The target is a bacterial GNAT family N-acetyltransferase.

Target sequence: MTINFSISKDIDIKQLEELYNDVGWSAYTQDLEVLKQAILQSLDVITVWNDDKLVGLIRAIGDGLTIVYIQDILVLNAYQNKGIASELLQRILNKYKNVRQKVLLTEEASDVRYFYEKNGFESCDKGLLVAFAKMN

Starting minibinder sequence: ESKEERIKRRVEEWARENGFDPDDDDPVIIGPIEQDDDDPNYFLVPVIVLEGDGDGDDDDYEEYNFDLYIDLNQ

This is the structural model for those sequences.
């Protein structure tokens, strides 16, 4: 059994469904065709495979020149806490290291905060920037 | 302490922080280190972790192929 990182946007839709559902993101699997198109239209996608099994991915959007937005980081529950999510993020950050604005929105939880702070992000609620969101 | 020795220590610290046991059950293999073209203290470090199941039998392991970014300026 071999865990490898890969770049590909052409991902089997059944495996995408399994990954998103495993981590509880079932809202994203309500329309798999939309999810597949969203991935195809993304700036960059890095995947993680245990042989032929999709075990994780990161999805970044933006122009890759002035802004990169980190949209999705998913790792199967069975493969969490092994540094996979951190490596997915670091591969994107290194590839786009010269892009001035790297941003994301995420849930308010202390382990999620720690994860992004450990990877060089600063929360906007610390007074340097303001973030605005309109959620439907 | 050489840059190579510092990198090895950082990789082992990374492994422990991520639930691996590099001293016993989860051997860590460092591949060819690539120095950044612009920063002589920034490195791309291929790392293989052979995660064992903790019973001392090394026939059953999962091989993880990481590429770590090690910044010795930190």
């Amino acid at each position: 059994m071999t865990i490898n990182f890969s770049i590909s946007k052409d991902i089997d839709i059944k495996q995408l469904e399994e990954l998103y559902n495993d981590v509880g993101w079932s809202a994203y699997t309500q329309d798999l065709e939309v999810l597949k198109q969203a991935i195809l239209q993304s700036l960059d996608v890095i995947t993680v495979w245990n042989d032929d099994k999709l075990v994780g991915l990161i999805r970044a959007i933006g122009d890759g020149l002035t802004i990169v937005y980190i949209q999705d980081i998913l790792v199967l529950n069975a493969y969490q806490n092994k540094g996979i999510a951190s490596e997915l993020l670091q591969r994107i950050l290194n590839k786009y290291k010269n892009v001035r604005q790297k941003v994301l929105l995420t849930e308010e939880a202390s382990d999620v905060r720690y994860f992004y702070e450990k990877n060089g992000f600063e929360s906007c609620d610390k007074g340097l920037l303001v973030a605005f969101a309109k959620m439907n | 302490e050489s840059k190579e020795e510092r990198i090895k220590r950082r990789v082992e610290e990374w492994a422990r922080e991520n639930g691996f046991d590099p001293d016993d059950d989860d051997p860590v293999i460092i591949g060819p280190i690539e120095q950044d073209d612009d920063d002589p203290n920034y490195f791309l470090v291929p790392v293989i972790v052979l995660e064992g199941d903790g019973d001392g039998d090394d026939d059953d392991y999962e091989e993880y192929n990481f590429d770590l970014y090690i910044d010795l300026n930190q």

All structures and binding effects described here were inferred by computation, not measured.

My read on the first design, E17Y with Y64I and N65E, was a large loss in predicted affinity. In the parent, helix residue E17 formed a salt bridge with target K118. On the binder's third strand, Y64 lay against target I3 and K82, while N65 hydrogen-bonded to target I3 and N4. The mutations removed a charge, an aromatic ring and an amide together, and the variant could not be placed reliably on the target. The starting design remained the parent.

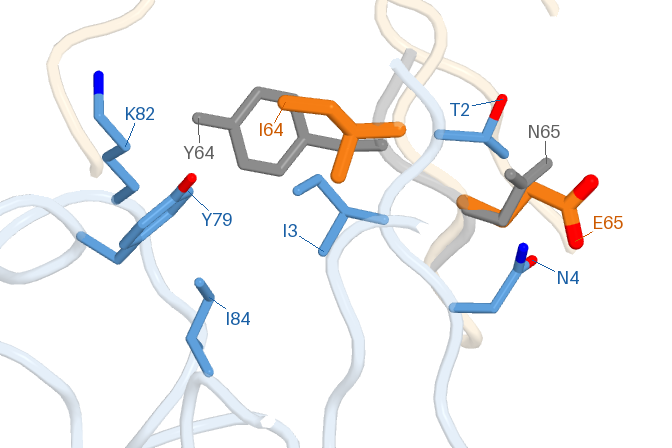
N65E and Y64I laid onto the parent's pose near target I3, N4 and K82, with old side chains gray, new ones orange and target residues blue. The close-ups each come from a single predicted structure, whose polar contacts are dashed; only those that persist from model to model count as bonds in the text.

The N65I, F66Y and Y69K substitutions sharply reduced predicted affinity for the target. All three sat on the third strand, where F66 had nestled against target F5, I84 and E87, and Y69 against target Q90, R91 and N94. Isoleucine lacks the hydrogen-bonding amide of N65, tyrosine adds a polar hydroxyl, and lysine might be repelled by R91. Any of these could explain why no dependable complex emerged.

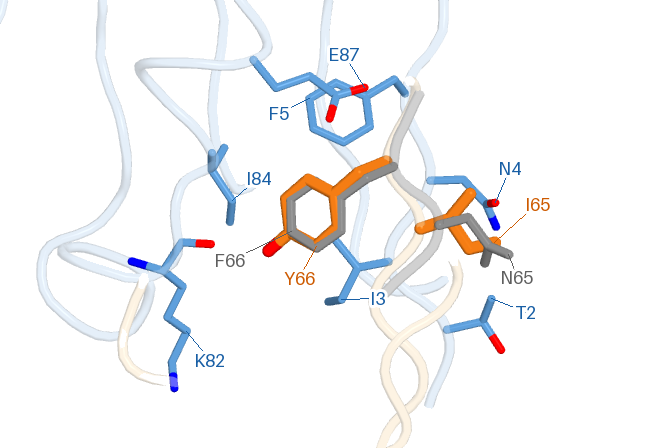
N65I and F66Y laid onto the parent's pose beside target I3, N4, F5, I84 and E87.

The N18D and G19Q variant was predicted to be a much weaker binder than the parent. N18, in the first helix, had touched target K82 and G83 and hydrogen-bonded to the G83 backbone, while G19, in the following loop, only grazed target N81. Aspartate cannot donate a hydrogen bond as asparagine can, which may have mattered, but the new pose was uncertain and the two effects could not be separated.

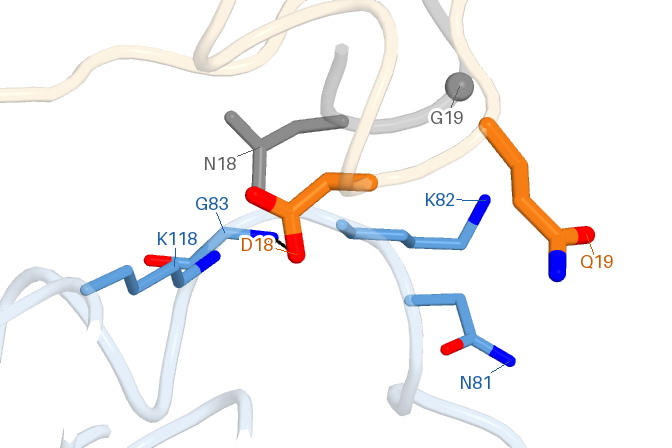
N18D and G19Q with target N81, K82, G83 and K118.

Given F66V alone, the model expected diminished binding. Valine is hydrophobic and suits a strand, but it is much shorter than phenylalanine. It probably could not cover the surface formed by target F5, I84 and E87, and the model found no convincing placement for the binder.

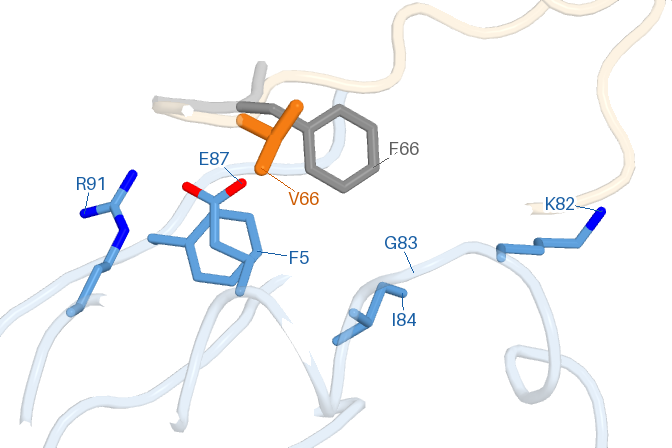
F66V laid onto the parent's pose among target F5, I84 and E87.

Introducing Y61V and Y69D into the binder decreased its predicted affinity. The binder adopted a different pose, in which V61 rested on target K82 and G83, whereas Y61 had only brushed target M1. D69 made no consistent contact, giving up the tyrosine's hold on target Q90, R91 and N94. A negative charge offered to the neighborhood of R91 evidently did not replace the ring in this design.

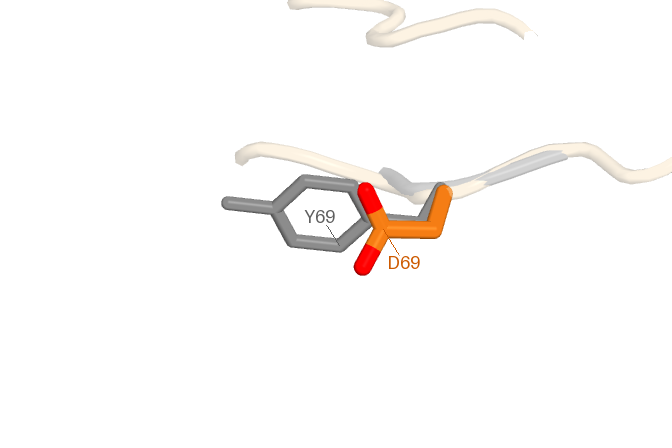
Y69D, with the old binder laid onto the new pose and no target residue near enough to draw.

Applied to the parent, N65K strongly disfavored binding in the model, leaving no trustworthy pose. N65 had paired with target I3 backbone to backbone, while its side chain bonded to the I3 backbone and to target N4. Lysine retains the backbone groups, so the likely problem was the loss of a short amide able to both donate and accept hydrogen bonds. The earlier glutamate and isoleucine lacked that feature too.

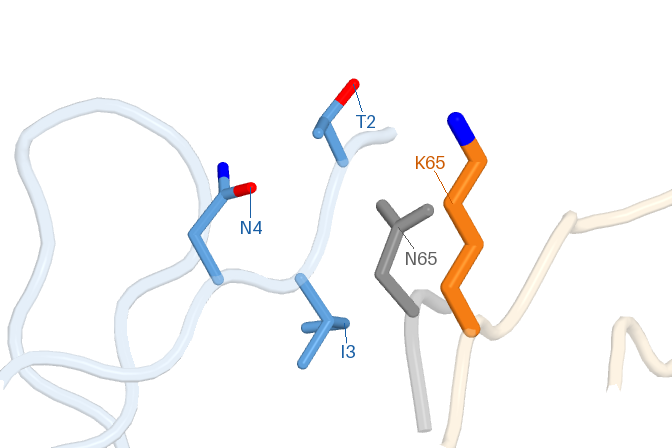
N65K beside target T2, I3 and N4.

For L68M, my read was a steep drop in predicted affinity. This third-strand leucine had made only glancing contact with target E87, yet the methionine variant had no well-defined bound position. The contacts did not explain this result, though L68 may have helped support the binder's own fold.

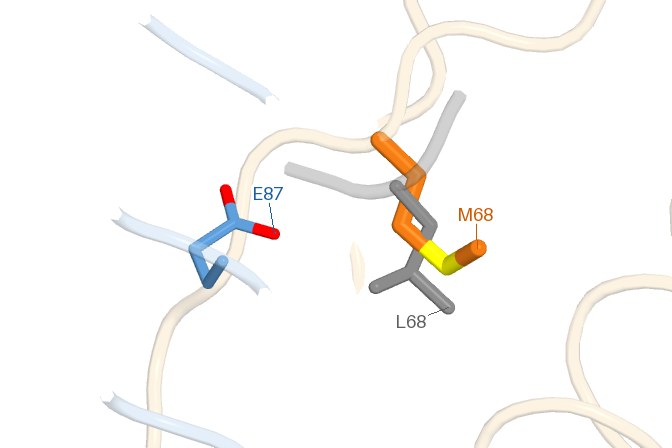
L68M near target E87.

The D67E and Y69F substitutions enhanced predicted affinity for the target. D67 had formed a salt bridge with target R91 and a backbone hydrogen bond to target E87, but its negative charge also sat close to that of E87. The longer E67 kept the favorable contacts without the close approach of like charges. F69 met target Q90, R91 and N94 just as tyrosine had, suggesting the hydroxyl was dispensable. Relief of repulsion was a plausible cause, although neither mutation was tested alone. This design became the parent.

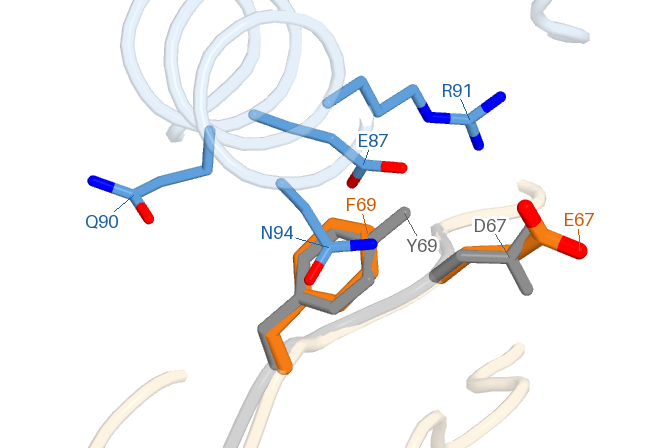
D67E and Y69F with target E87, Q90, R91 and N94.

The N18I and E67M variant was modelled as a far weaker binder than the new parent. Isoleucine could not supply the side-chain hydrogen bond from N18 to target G83, and methionine could not form the salt bridge from E67 to target R91. Two polar anchors were thus exchanged for hydrophobic groups, perhaps explaining why the binding mode was left unresolved.

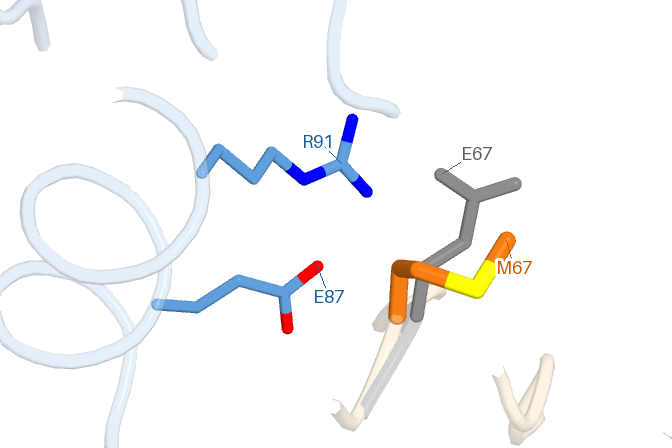
E67M laid onto the parent's pose beside target E87 and R91.

With F66L and E67M, the model expected greatly diminished binding. Leucine offered less surface than phenylalanine to target F5 and I84, and methionine again removed the charge facing target R91. No reliable complex was obtained. Although E67M appeared in both this design and the previous one, each had another plausible cause of its loss.

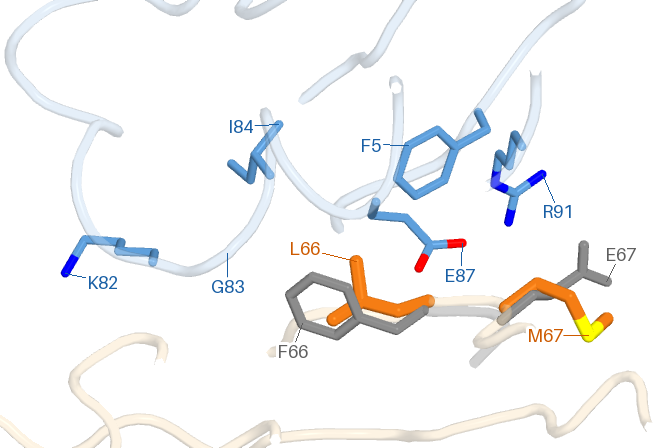
F66L and E67M with target F5, I84, E87 and R91.

Introducing F66W greatly decreased the binder's predicted affinity, and its placement became uncertain. Tryptophan kept the aromatic character but was probably too bulky for the space by target F5, I84 and E87. Together with the valine result, this suggested that the site selected for size and shape as well as hydrophobicity.

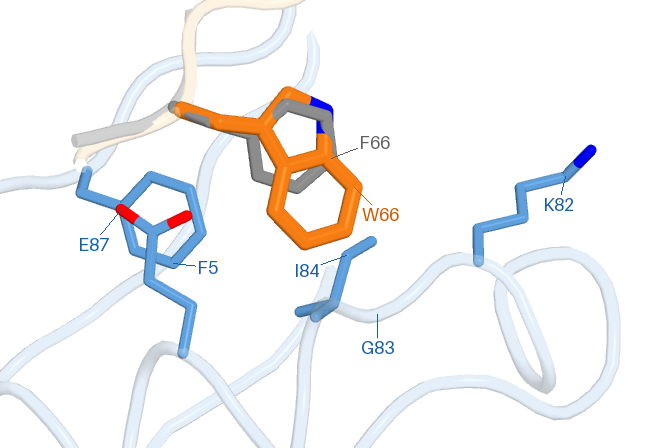
F66W laid onto the parent's pose among target F5, I84 and E87.

On its own, G19N favored binding in the prediction. The parent's loop glycine had no persistent contact with the target, whereas N19 hydrogen-bonded to the backbone of target N81. Asparagine tolerates many of the turn conformations that glycine adopts, so it probably added this bond at little cost to the loop. The mutation was carried forward into the parent.

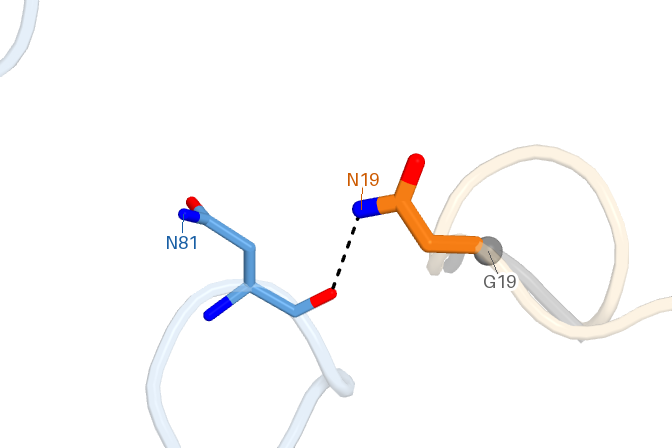
G19N beside target N81.

I read F69M as a loss in predicted affinity. M69 still lay against target Q90, R91 and N94, but the binder's E67 lost its packing and salt bridge with R91. The flat, rigid ring may have held that arginine in position better than a flexible methionine could. A mutation can keep its own contacts and still cost a neighbor's.

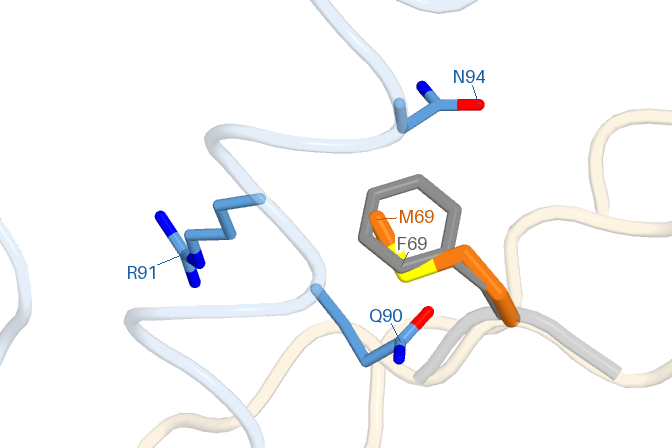
F69M with target Q90, R91 and N94.

The F20A, E63R and L68I substitutions severely reduced predicted affinity for the target. Alanine removed the loop ring that had leaned on target K82. Arginine reversed the charge at third-strand position 63, which had paired with the backbone of target M1 and I3 and touched T2. Isoleucine altered the leucine that had already proved sensitive. With no credible pose to inspect, the loss could not be assigned to one mutation.

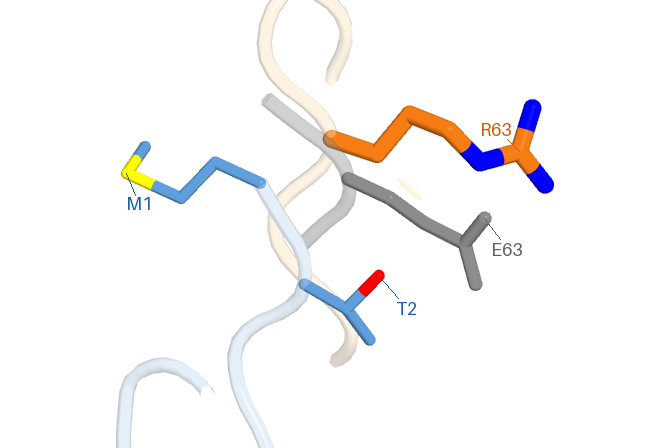
E63R near target M1 and T2.

The E17Q, Y64L and E67K variant was expected to bind much more weakly than the parent. Glutamine gave up the salt bridge to target K118, leucine replaced the ring against target I3 and K82, and lysine put a positive charge opposite target R91. Although target E87 was nearby as a possible partner for the lysine, the model did not settle on a complex.

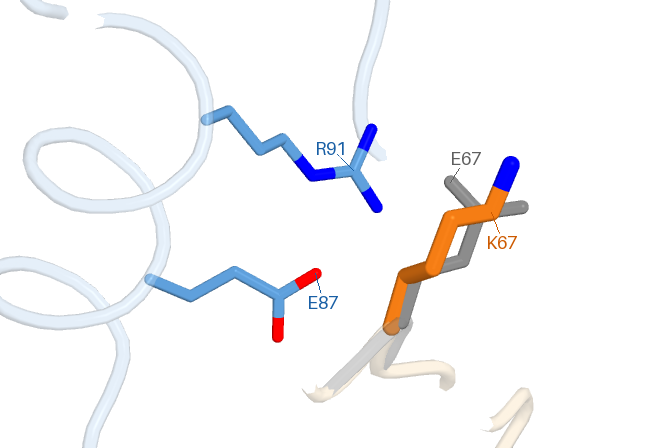
E67K laid onto the parent's pose beside target E87 and R91.

Given D36Y, Y42K and E63D, the model expected heavily diminished binding. The binder's loop residue D36 had formed a salt bridge with target K97, and Y42, on the second strand, had hydrogen-bonded to target N94. Both partners were replaced, while position 63 received a shorter residue less suited to strands. These changes may have combined to leave the pose undetermined.

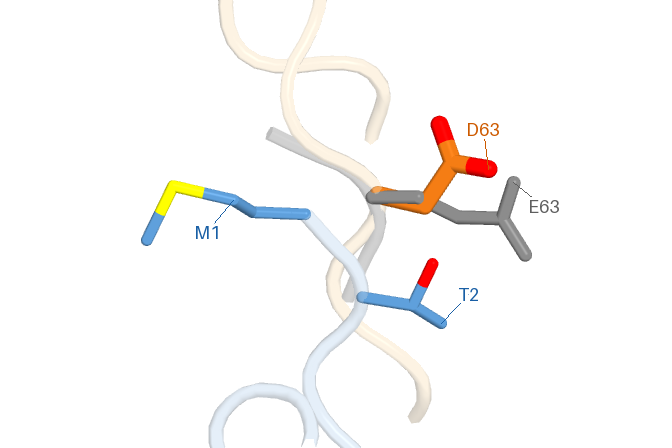
E63D laid onto the parent's pose near target M1 and T2.

Introducing Y64M into the binder caused a large decrease in predicted affinity and left its position on the target in doubt. Methionine probably could not reproduce the broad, rigid surface that tyrosine presented to target I3 and K82. This single mutation showed that position 64 mattered in its own right, which the earlier isoleucine and leucine designs could not establish.

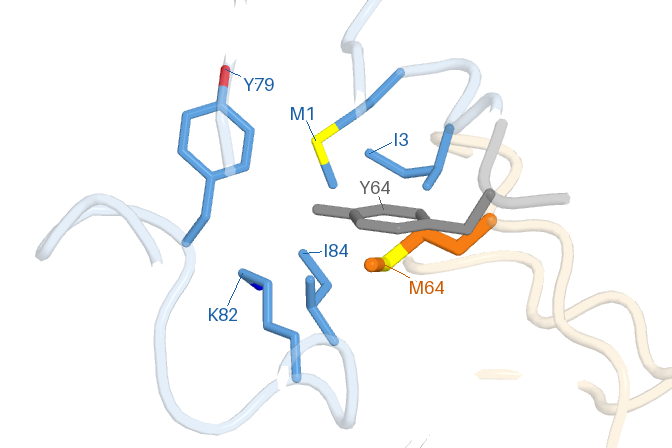
Y64M among target I3, Y79, K82 and I84.

Applied to the parent, G52S, E62V and E63Q together were predicted to favor binding. Position 52, on the second strand, made no lasting target contact before or after. E62 had only skimmed target M1, I3 and N50, whereas V62 sat against I3, a natural hydrophobic partner. Q63 kept the backbone pairing with target M1 and I3 and the contact with T2. Elsewhere, the binder's N19 gained a backbone hydrogen bond to target K82, while Y64 lost contact with K82 and the N65 side chain lost its bond to the I3 backbone. Valine's packing and strand preference may have helped, but no mutation was isolated. All three were kept.

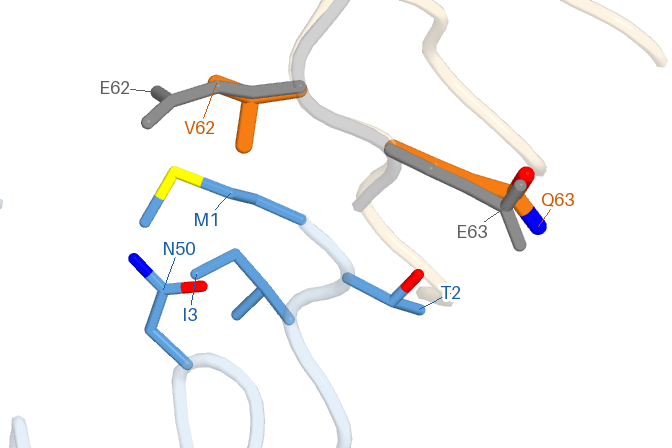
E62V and E63Q with target M1, T2, I3 and N50.

That design was the best overall, carrying G19N, G52S, E62V, E63Q, D67E and Y69F. It was predicted to bind far better than the starting design, with a confidently modelled interface.

Final minibinder sequence: ESKEERIKRRVEEWARENNFDPDDDDPVIIGPIEQDDDDPNYFLVPVIVLESDGDGDDDDYVQYNFELFIDLNQ

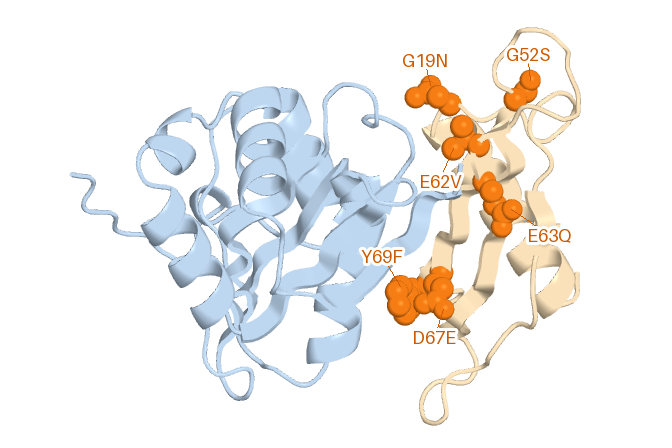
The final complex, with the target pale blue, the binder pale orange and side chains that differ from the start as orange spheres.

For this target, the predictions favor a binder strand that pairs with the backbone of target M1 and I3 through positions 63 and 65. Along it, they favor tyrosine at 64 against target I3, asparagine at 65 for target N4, and phenylalanine at 66 against target F5 and E87. Valine at 62 and glutamine at 63 fit as part of a combination. Farther along, the preferred pairing is glutamate at 67, reaching target R91 without crowding E87, and an aromatic ring at 69 across target Q90, R91 and N94.

Around target N81 to G83, the predictions favor asparagines at binder positions 18 and 19 that bond to the backbone. The best design also retains F20 against target K82, Y42 bonded to target N94, and salt bridges from E17, D36 and E51 to target K118, K97 and K82, respectively, though none of these was tested alone.

The predictions argue against a much smaller or larger side chain at 66, methionine at 64, 68 or 69, and lysine at 65. More tentatively, they discourage removing the acidic residues that face the target's lysines and R91.